Q: Which surface of the target does this binder cover?

A: It covers a helical face and the neighboring N-terminal segment of a hemerythrin-like metal-binding domain protein from Rhodoblastus acidophilus. All structures and binding effects here are computed, not measured.

Q: The target sequence is: MLIKWKDQFSIDGAIIDDDHRNLLDRINYIVTSIDARCCAKDASNAFRDLFRVTEAHFRREEALQKAASLPAAQTHHFDHDDILASFRIHIDEIEYSLSQSNDQEKKRCLSRSKAILYRWILSHIIGDDRVMIDYVSAMQAADDYWRTTSLDELATHMDSPAIERHPKSLAG

The starting minibinder, 82 residues long, is: MKSYKEFRNILLDAFERKMINGEVDEELLEKFIDLILAVAQKIESGSSSSEEDEAFIDEYRDMMEDVLDDEDLEEFIRVFLQ

Here is the predicted structure of the unmutated complex.
Amino acid sequence: MLIKWKDQFSIDGAIIDDDHRNLLDRINYIVTSIDARCCAKDASNAFRDLFRVTEAHFRREEALQKAASLPAAQTHHFDHDDILASFRIHIDEIEYSLSQSNDQEKKRCLSRSKAILYRWILSHIIGDDRVMIDYVSAMQAADDYWRTTSLDELATHMDSPAIERHPKSLAG
Amino acid sequence: MKSYKEFRNILLDAFERKMINGEVDEELLEKFIDLILAVAQKIESGSSSSEEDEAFIDEYRDMMEDVLDDEDLEEFIRVFLQ
């Protein structure tokens, strides 16, 4: 049982929608892998890949919202950090559970994984991201890098040394 | 009293419990999606009563009764239709 894309999920008809379709496909892959049980390590790796791709997507949303001066941008950023932290905690729980030999505990962990992943789709993709709908035109002010780079490519750039990070102490 | 975001969290908590217990089939999942979308649209537009909102409540009442207690359901309906 999978969540399929609906036209009602659309935010921008462009790069954000492309990201959300990519994330939905990845989540559906994880759910299918969990149900099949044939590749437990592959399910764990897919969760790790989801984390990386989700982080890249969140950085894109933050850049677009900043360029558009979206009023809720800082609250949305904090929500992103909370999601990533929760996702990391659950990835650790999955890996610990998969290392144990109790099948009932593994089944319960996998049911939690599916519930957590679908909760994030419903709360974020279908819910919180809709604040951007009225700012789609304003988000065009963002750098072309953020507006056009595919999500998969963007995720590989998050580990690149060429991506500059400003030192926290520059102002102090 | 409760905000739409608080109601959304209550609905998502109920959904999560049902998922963990294996109680979500494809029909129930689609109803949760529709309900979350309706809540999101209320957050975007602010609250206003309309014939469409009343029809939505009528259509989804049985599902909401299954996941909300009576007090939360009464409050949600009041807020949704205001």
């Amino acid at each position: 049982m999978l969540i399929k894309w609906k036209d009602q999920f659309s935010i921008d008809g462009a790069i954000i929608d492309d990201d959300h379709r990519n994330l939905l496909d990845r989540i559906n892959y994880i759910v299918t892998s969990i149900d099949a049980r044939c590749c437990a390590k592959d399910a764990s790796n897919a969760f790790r890949d989801l984390f990386r791709v989700t982080e890249a997507h969140f950085r894109r949303e933050e850049a677009l919202q900043k360029a558009a001066s979206l009023p809720a941008a800082q609250t949305h950023h904090f929500d992103h950090d909370d999601i990533l932290a929760s996702f990391r905690i659950h990835i650790d729980e999955i890996e610990y559970s998969l290392s144990q030999s109790n099948d009932q505990e593994k089944k319960r962990c996998l049911s939690r994984s599916k519930a957590i992943l679908y909760r994030w789709i419903l709360s974020h993709i279908i819910g919180d991201d809709r604040v951007m709908i009225d700012y789609v035109s304003a988000m065009q002010a963002a750098d072309d890098y953020w507006r056009t780079t595919s999500l998969d490519e963007l995720a590989t750039h998050m580990d690149s040394p060429a991506i500059e990070r400003h030192p926290k102490s520059l102002a102090g | 009293m409760k905000s739409y975001k608080e109601f959304r969290n209550i609905l998502l908590d109920a959904f999560e419990r049902k998922m963990i217990n294996g109680e979500v089939d494809e029909e129930l999942l689609e109803k949760f999606i529709d309900l979350i979308l309706a809540v999101a649209q209320k957050i975007e537009s602010g609250s206003s009563s309309s014939e469409e909102d009343e029809a939505f409540i009528d259509e989804y009442r049985d599902m909401m009764e299954d996941v909300l207690d009576d007090e939360d359901l009464e409050e949600f309906i009041r807020v949704f239709l205001q």

Each round changes the parent sequence, meaning the best design so far. What does F15D+E26A do?

A: It is predicted to bind worse. Phe15, in the binder's first helix, rests against target Tyr118 and Leu122, whereas aspartate only grazes Leu122. Position 26, in the second helix, brushes target Met1 either way. Lost hydrophobic contact is the likely cost, though the changes are not separated.

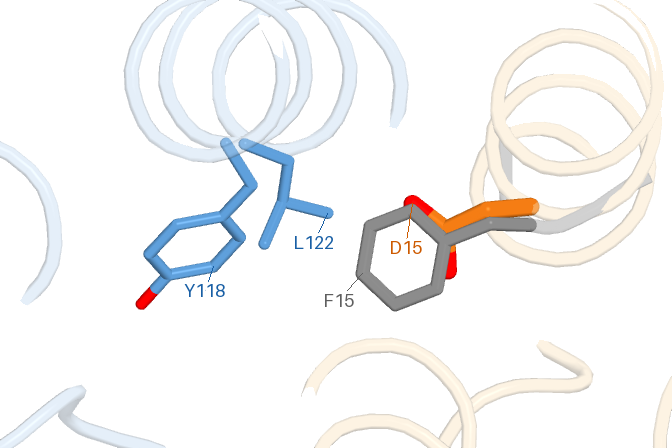
F15D beside target Tyr118 and Leu122, with the old side chain gray, the new one orange and target residues blue. Each close-up shows one of several predicted models, with close polar atoms joined by dashes; the discussion ignores those that don't recur across predictions.

Q: And F15I?

A: It comes out behind in the prediction. Isoleucine keeps target Leu122 but loses Tyr118, suggesting that being hydrophobic is not enough.

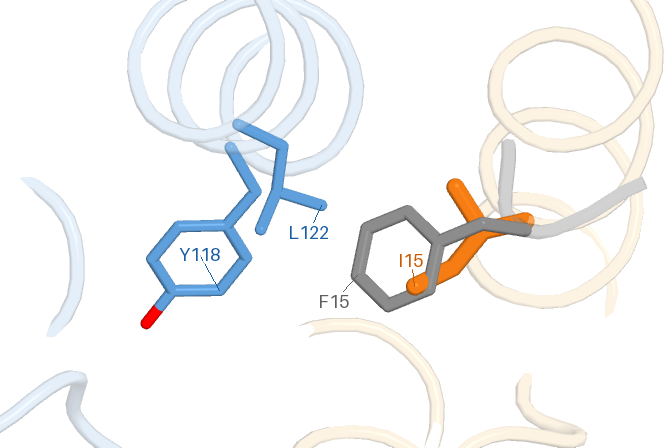
F15I with target Tyr118 and Leu122.

Q: What about F15W?

A: This is also a poorer predicted binder. The larger ring meets target Ala115, Tyr118 and Arg119 but gives up Leu122. Phenylalanine seems to fit this spot better than any of these replacements.

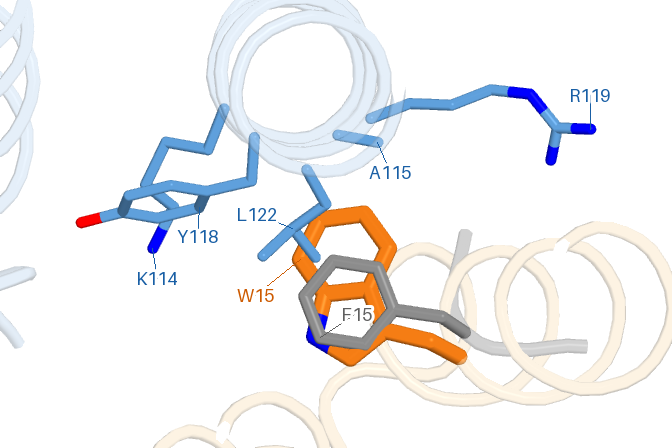
F15W among target Ala115, Tyr118, Arg119 and Leu122.

Q: How does K5R+D13N fare?

A: Predicted binding is about the same, so the parent sequence stays. In the first helix, Arg5 forms salt bridges with target Asp79 and Asp128, where lysine only skimmed Asp128. Asn13 trades a salt bridge to target Arg119 for a hydrogen bond. The effects may cancel, or both may be small.

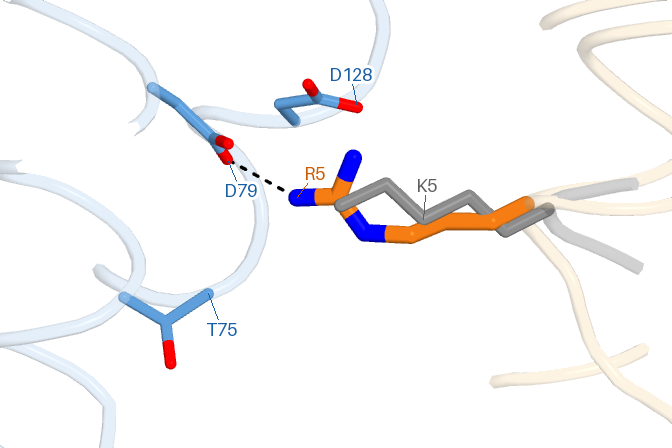
K5R near target Asp79 and Asp128.

Q: What happens with L29T?

A: It is computed to be unfavorable. Leu29, in the binder's second helix, nestles against target Met1 and Ile3. The smaller, polar threonine leaves both and scarcely reaches Leu2, probably weakening a hydrophobic hold on the target's N-terminus.

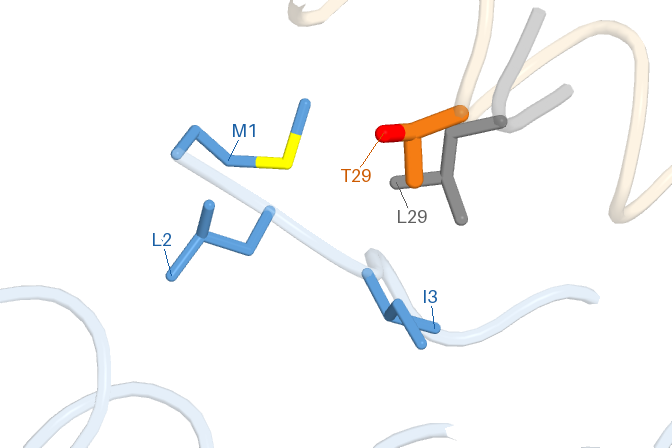
L29T with target Met1, Leu2 and Ile3.

Q: And M19W+L37N?

A: That pair is predicted to bind far worse. In the first helix, Trp19 keeps methionine's contacts with target Lys114, Ala115 and Tyr118 and adds Met1. In the second, Leu37 lies against target Gln8, Phe9 and Ile126, while asparagine makes only glancing contacts. Losing that nonpolar cover plausibly hurts, but tryptophan's bulk may contribute.

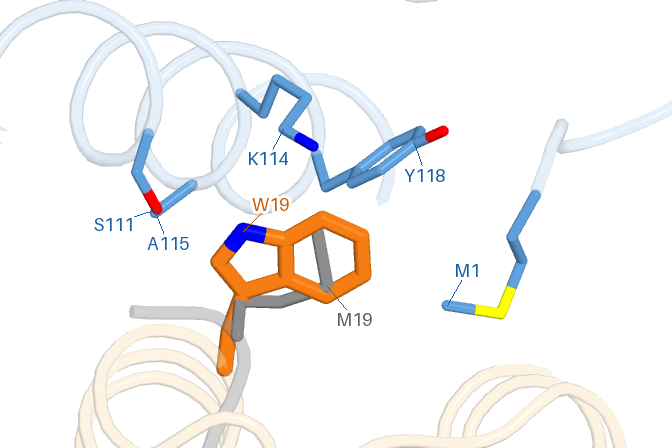
M19W among target Met1, Lys114, Ala115 and Tyr118.

Q: What does E26Q do?

A: It is predicted to bind better and joins the parent sequence. Glutamate only grazes target Met1, whereas glutamine hydrogen-bonds to the backbone of target Leu2. Its amide can donate a hydrogen bond, which a carboxylate cannot, and that may explain the gain. Binder Phe15 also picks up target Arg119.

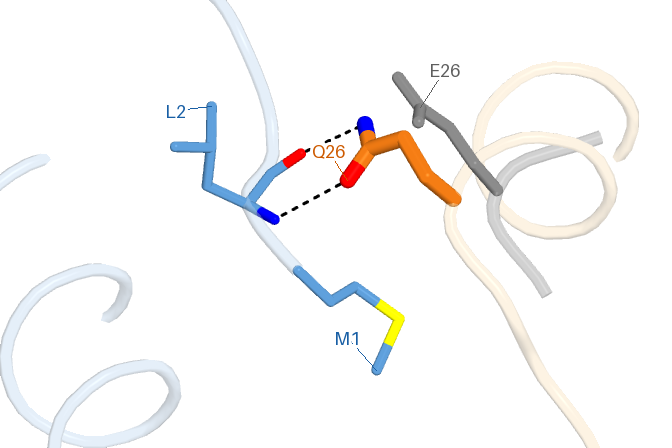
E26Q beside target Met1 and Leu2.

Q: How about L37D+E44S?

A: It comes out behind the new parent sequence in the prediction. Asp37 exchanges leucine's packing for a salt bridge to target Arg130. Further along the second helix, Ser44 loses glutamate's salt bridge to that same arginine and has no lasting contact. The new charge pair apparently cannot repay these losses.

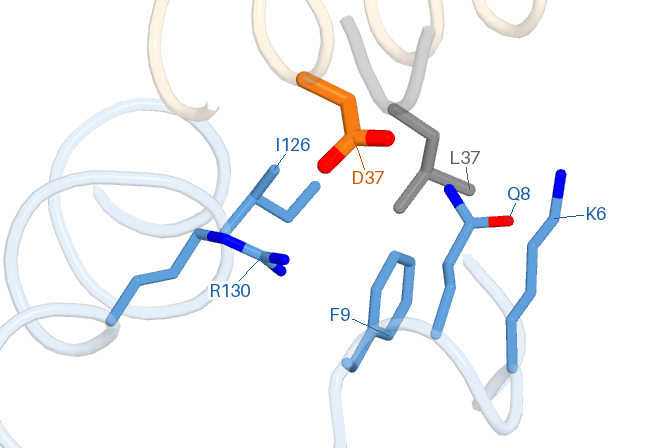
L37D with target Gln8, Phe9, Ile126 and Arg130.

Q: And V24R+L37K?

A: This is a far poorer predicted binder. Val24, in a binder loop, leans on target Met1; arginine instead hydrogen-bonds to Ser111 and sits near Lys114, where like charges may repel. Lys37 hydrogen-bonds to target Gln8 but loses Phe9 and Ile126. Both changes replace nonpolar contact with charge, so either could be responsible.

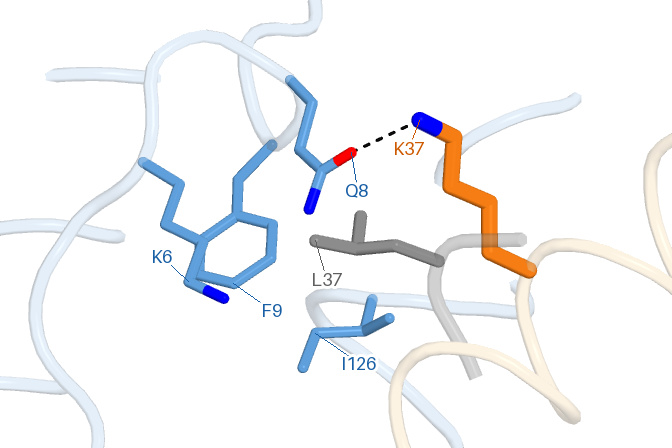
L37K with target Lys6, Gln8, Phe9 and Ile126.

Q: What comes of L29Y?

A: It is computed to be strongly unfavorable. Tyrosine keeps target Met1 and Ile3 and adds Tyr118, while binder Phe15 loses target Arg119 and binder Met19 loses target Lys114. The ring may crowd its neighbors, though the contacts hardly explain so large a drop.

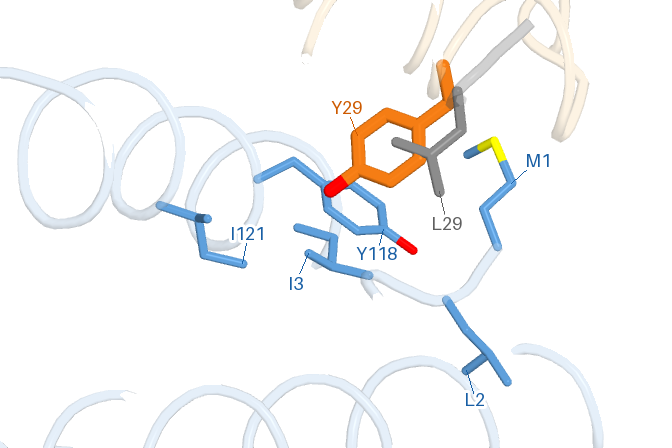
L29Y among target Met1, Ile3 and Tyr118.

Q: What about the round with D13N+E16Q?

A: It comes out level in the prediction and is not kept. Both first-helix salt bridges to target Arg119 become hydrogen bonds, and Gln16 still lies against it. Neutral polar partners appear to serve this arginine about equally well.

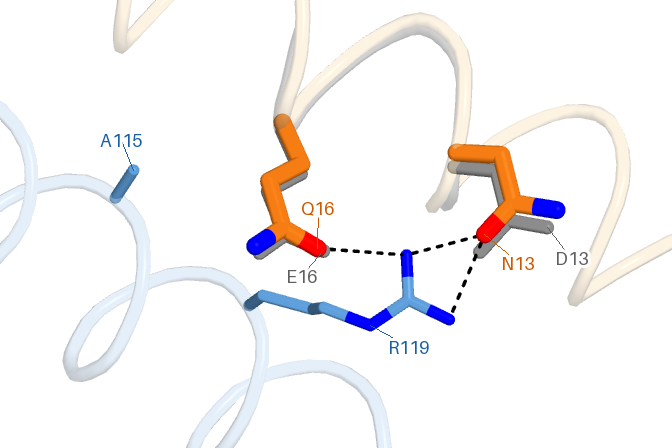
D13N+E16Q near target Ala115 and Arg119.

Q: And L29I?

A: It is predicted to bind worse. Isoleucine retains target Met1 and Ile3 and adds Tyr118, so its contacts do not explain the loss. Taken with threonine and tyrosine, it suggests that the site prefers leucine's particular shape.

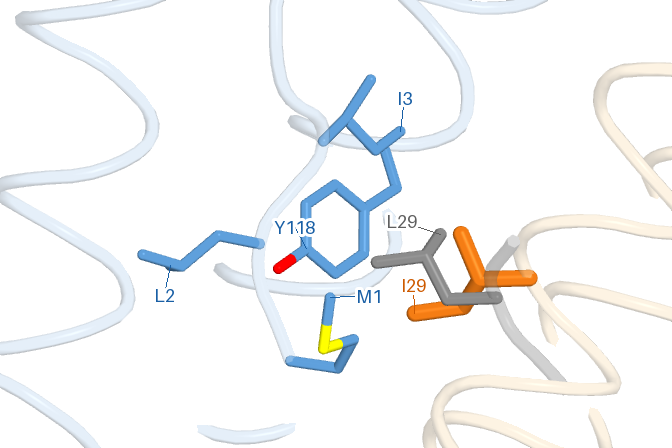
L29I with target Met1, Ile3 and Tyr118.

Q: How does I33V+F80M do?

A: Predicted binding is essentially unchanged, and the parent sequence stands. In the second helix, Val33 keeps isoleucine's contacts with target Ile3, Lys6, Phe9 and Leu122, so the missing carbon seems dispensable. Position 80, in the fourth helix, has no persistent target contact either way.

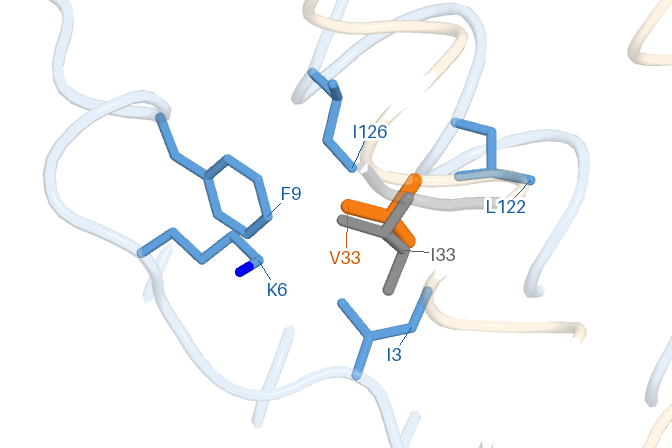
I33V among target Ile3, Lys6, Phe9 and Leu122.

Q: What happens with R8K+I36L?

A: It comes out ahead in the prediction, and both changes are carried forward. In the first helix, Lys8 keeps the salt bridge to target Asp128 but loses contact with Gly127. In the second, Leu36 reaches target Leu122 as well as the Ile126 that isoleucine touches, and binder Phe32 now meets Leu122 too. Fuller hydrophobic packing is a plausible cause, but neither change is tested alone.

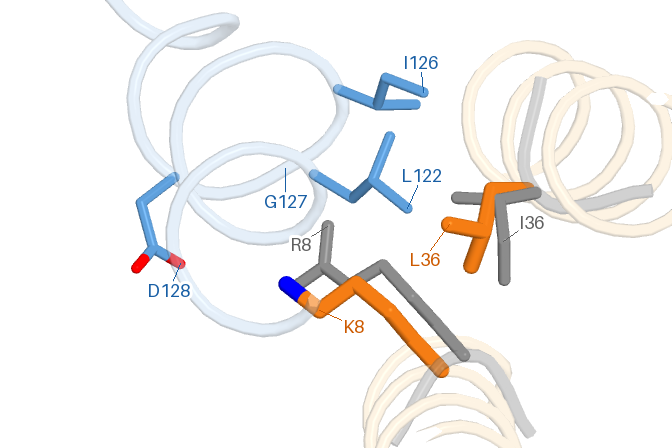
R8K+I36L with target Leu122, Ile126, Gly127 and Asp128.

Q: And Q41E+E54Q?

A: The pair is computed to be about neutral and is left out. Positions 41 and 54, in the binder's second and third helices, make no stable target contact before or after. Binder Lys8 loses its salt bridge to target Asp128 without evident cost.

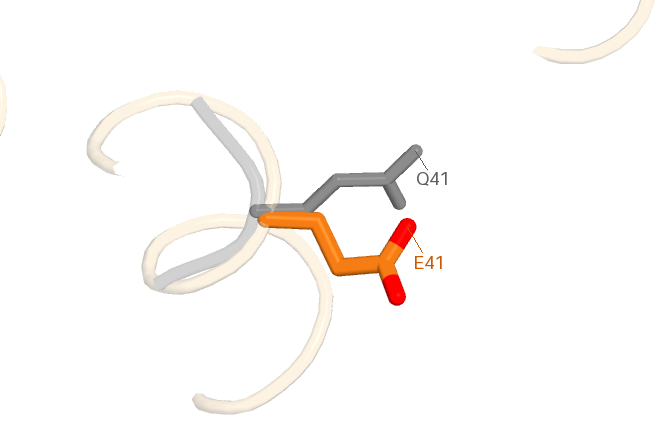
Q41E, with no target residue close enough to draw.

Q: What does M19V+E44W do?

A: It gives a poorer predicted binder. The shorter Val19 keeps target Met1, Lys114 and Ala115 but loses Tyr118. Trp44 rests on target Val131, giving up the salt bridge to Arg130. Either loss could account for the result.

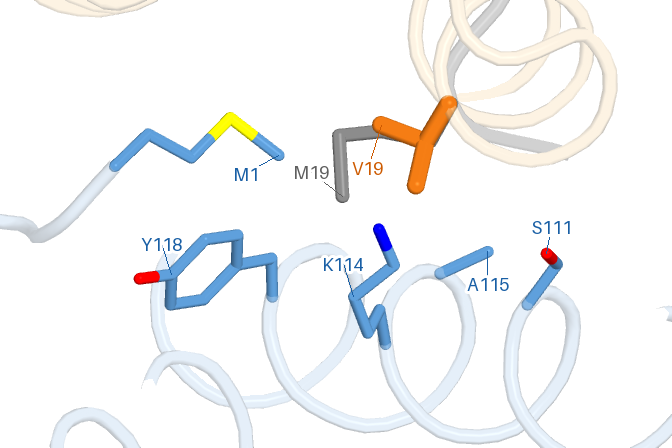
M19V among target Met1, Lys114, Ala115 and Tyr118.

Q: Which design is best overall?

A: The one carrying R8K+E26Q+I36L, which is predicted to bind far better than the start, with a confidently modelled interface: MKSYKEFKNILLDAFERKMINGEVDQELLEKFIDLLLAVAQKIESGSSSSEEDEAFIDEYRDMMEDVLDDEDLEEFIRVFLQ

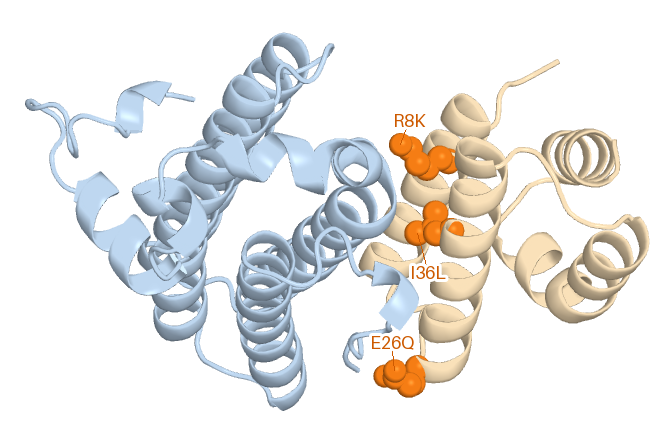
The whole final complex, with the target pale blue, the binder pale orange and the side chains changed by R8K+E26Q+I36L as orange spheres.

Q: So what does this target want from a binder?

A: The predictions favor closely fitted hydrophobic side chains over target Met1, Ile3, Phe9, Tyr118, Leu122 and Ile126. Binder Phe15 and Leu29 have the clearest support, since every replacement tried falls behind. Met19, Leu36 and Leu37 are supported only by paired changes, and position 33 appears to accept isoleucine or valine.

Around that patch, they favor binder Gln26 for its hydrogen bond to the target backbone, and probably Glu44 opposite target Arg130. The best design has lysine at position 8, while positions 13 and 16 can offer target Arg119 either acids or amides.

They argue against reshaping binder positions 15 and 29 and, less directly, against polar or charged residues at 37 and arginine at 24. Designs that trade nonpolar packing for a new salt bridge or hydrogen bond are predicted to bind worse.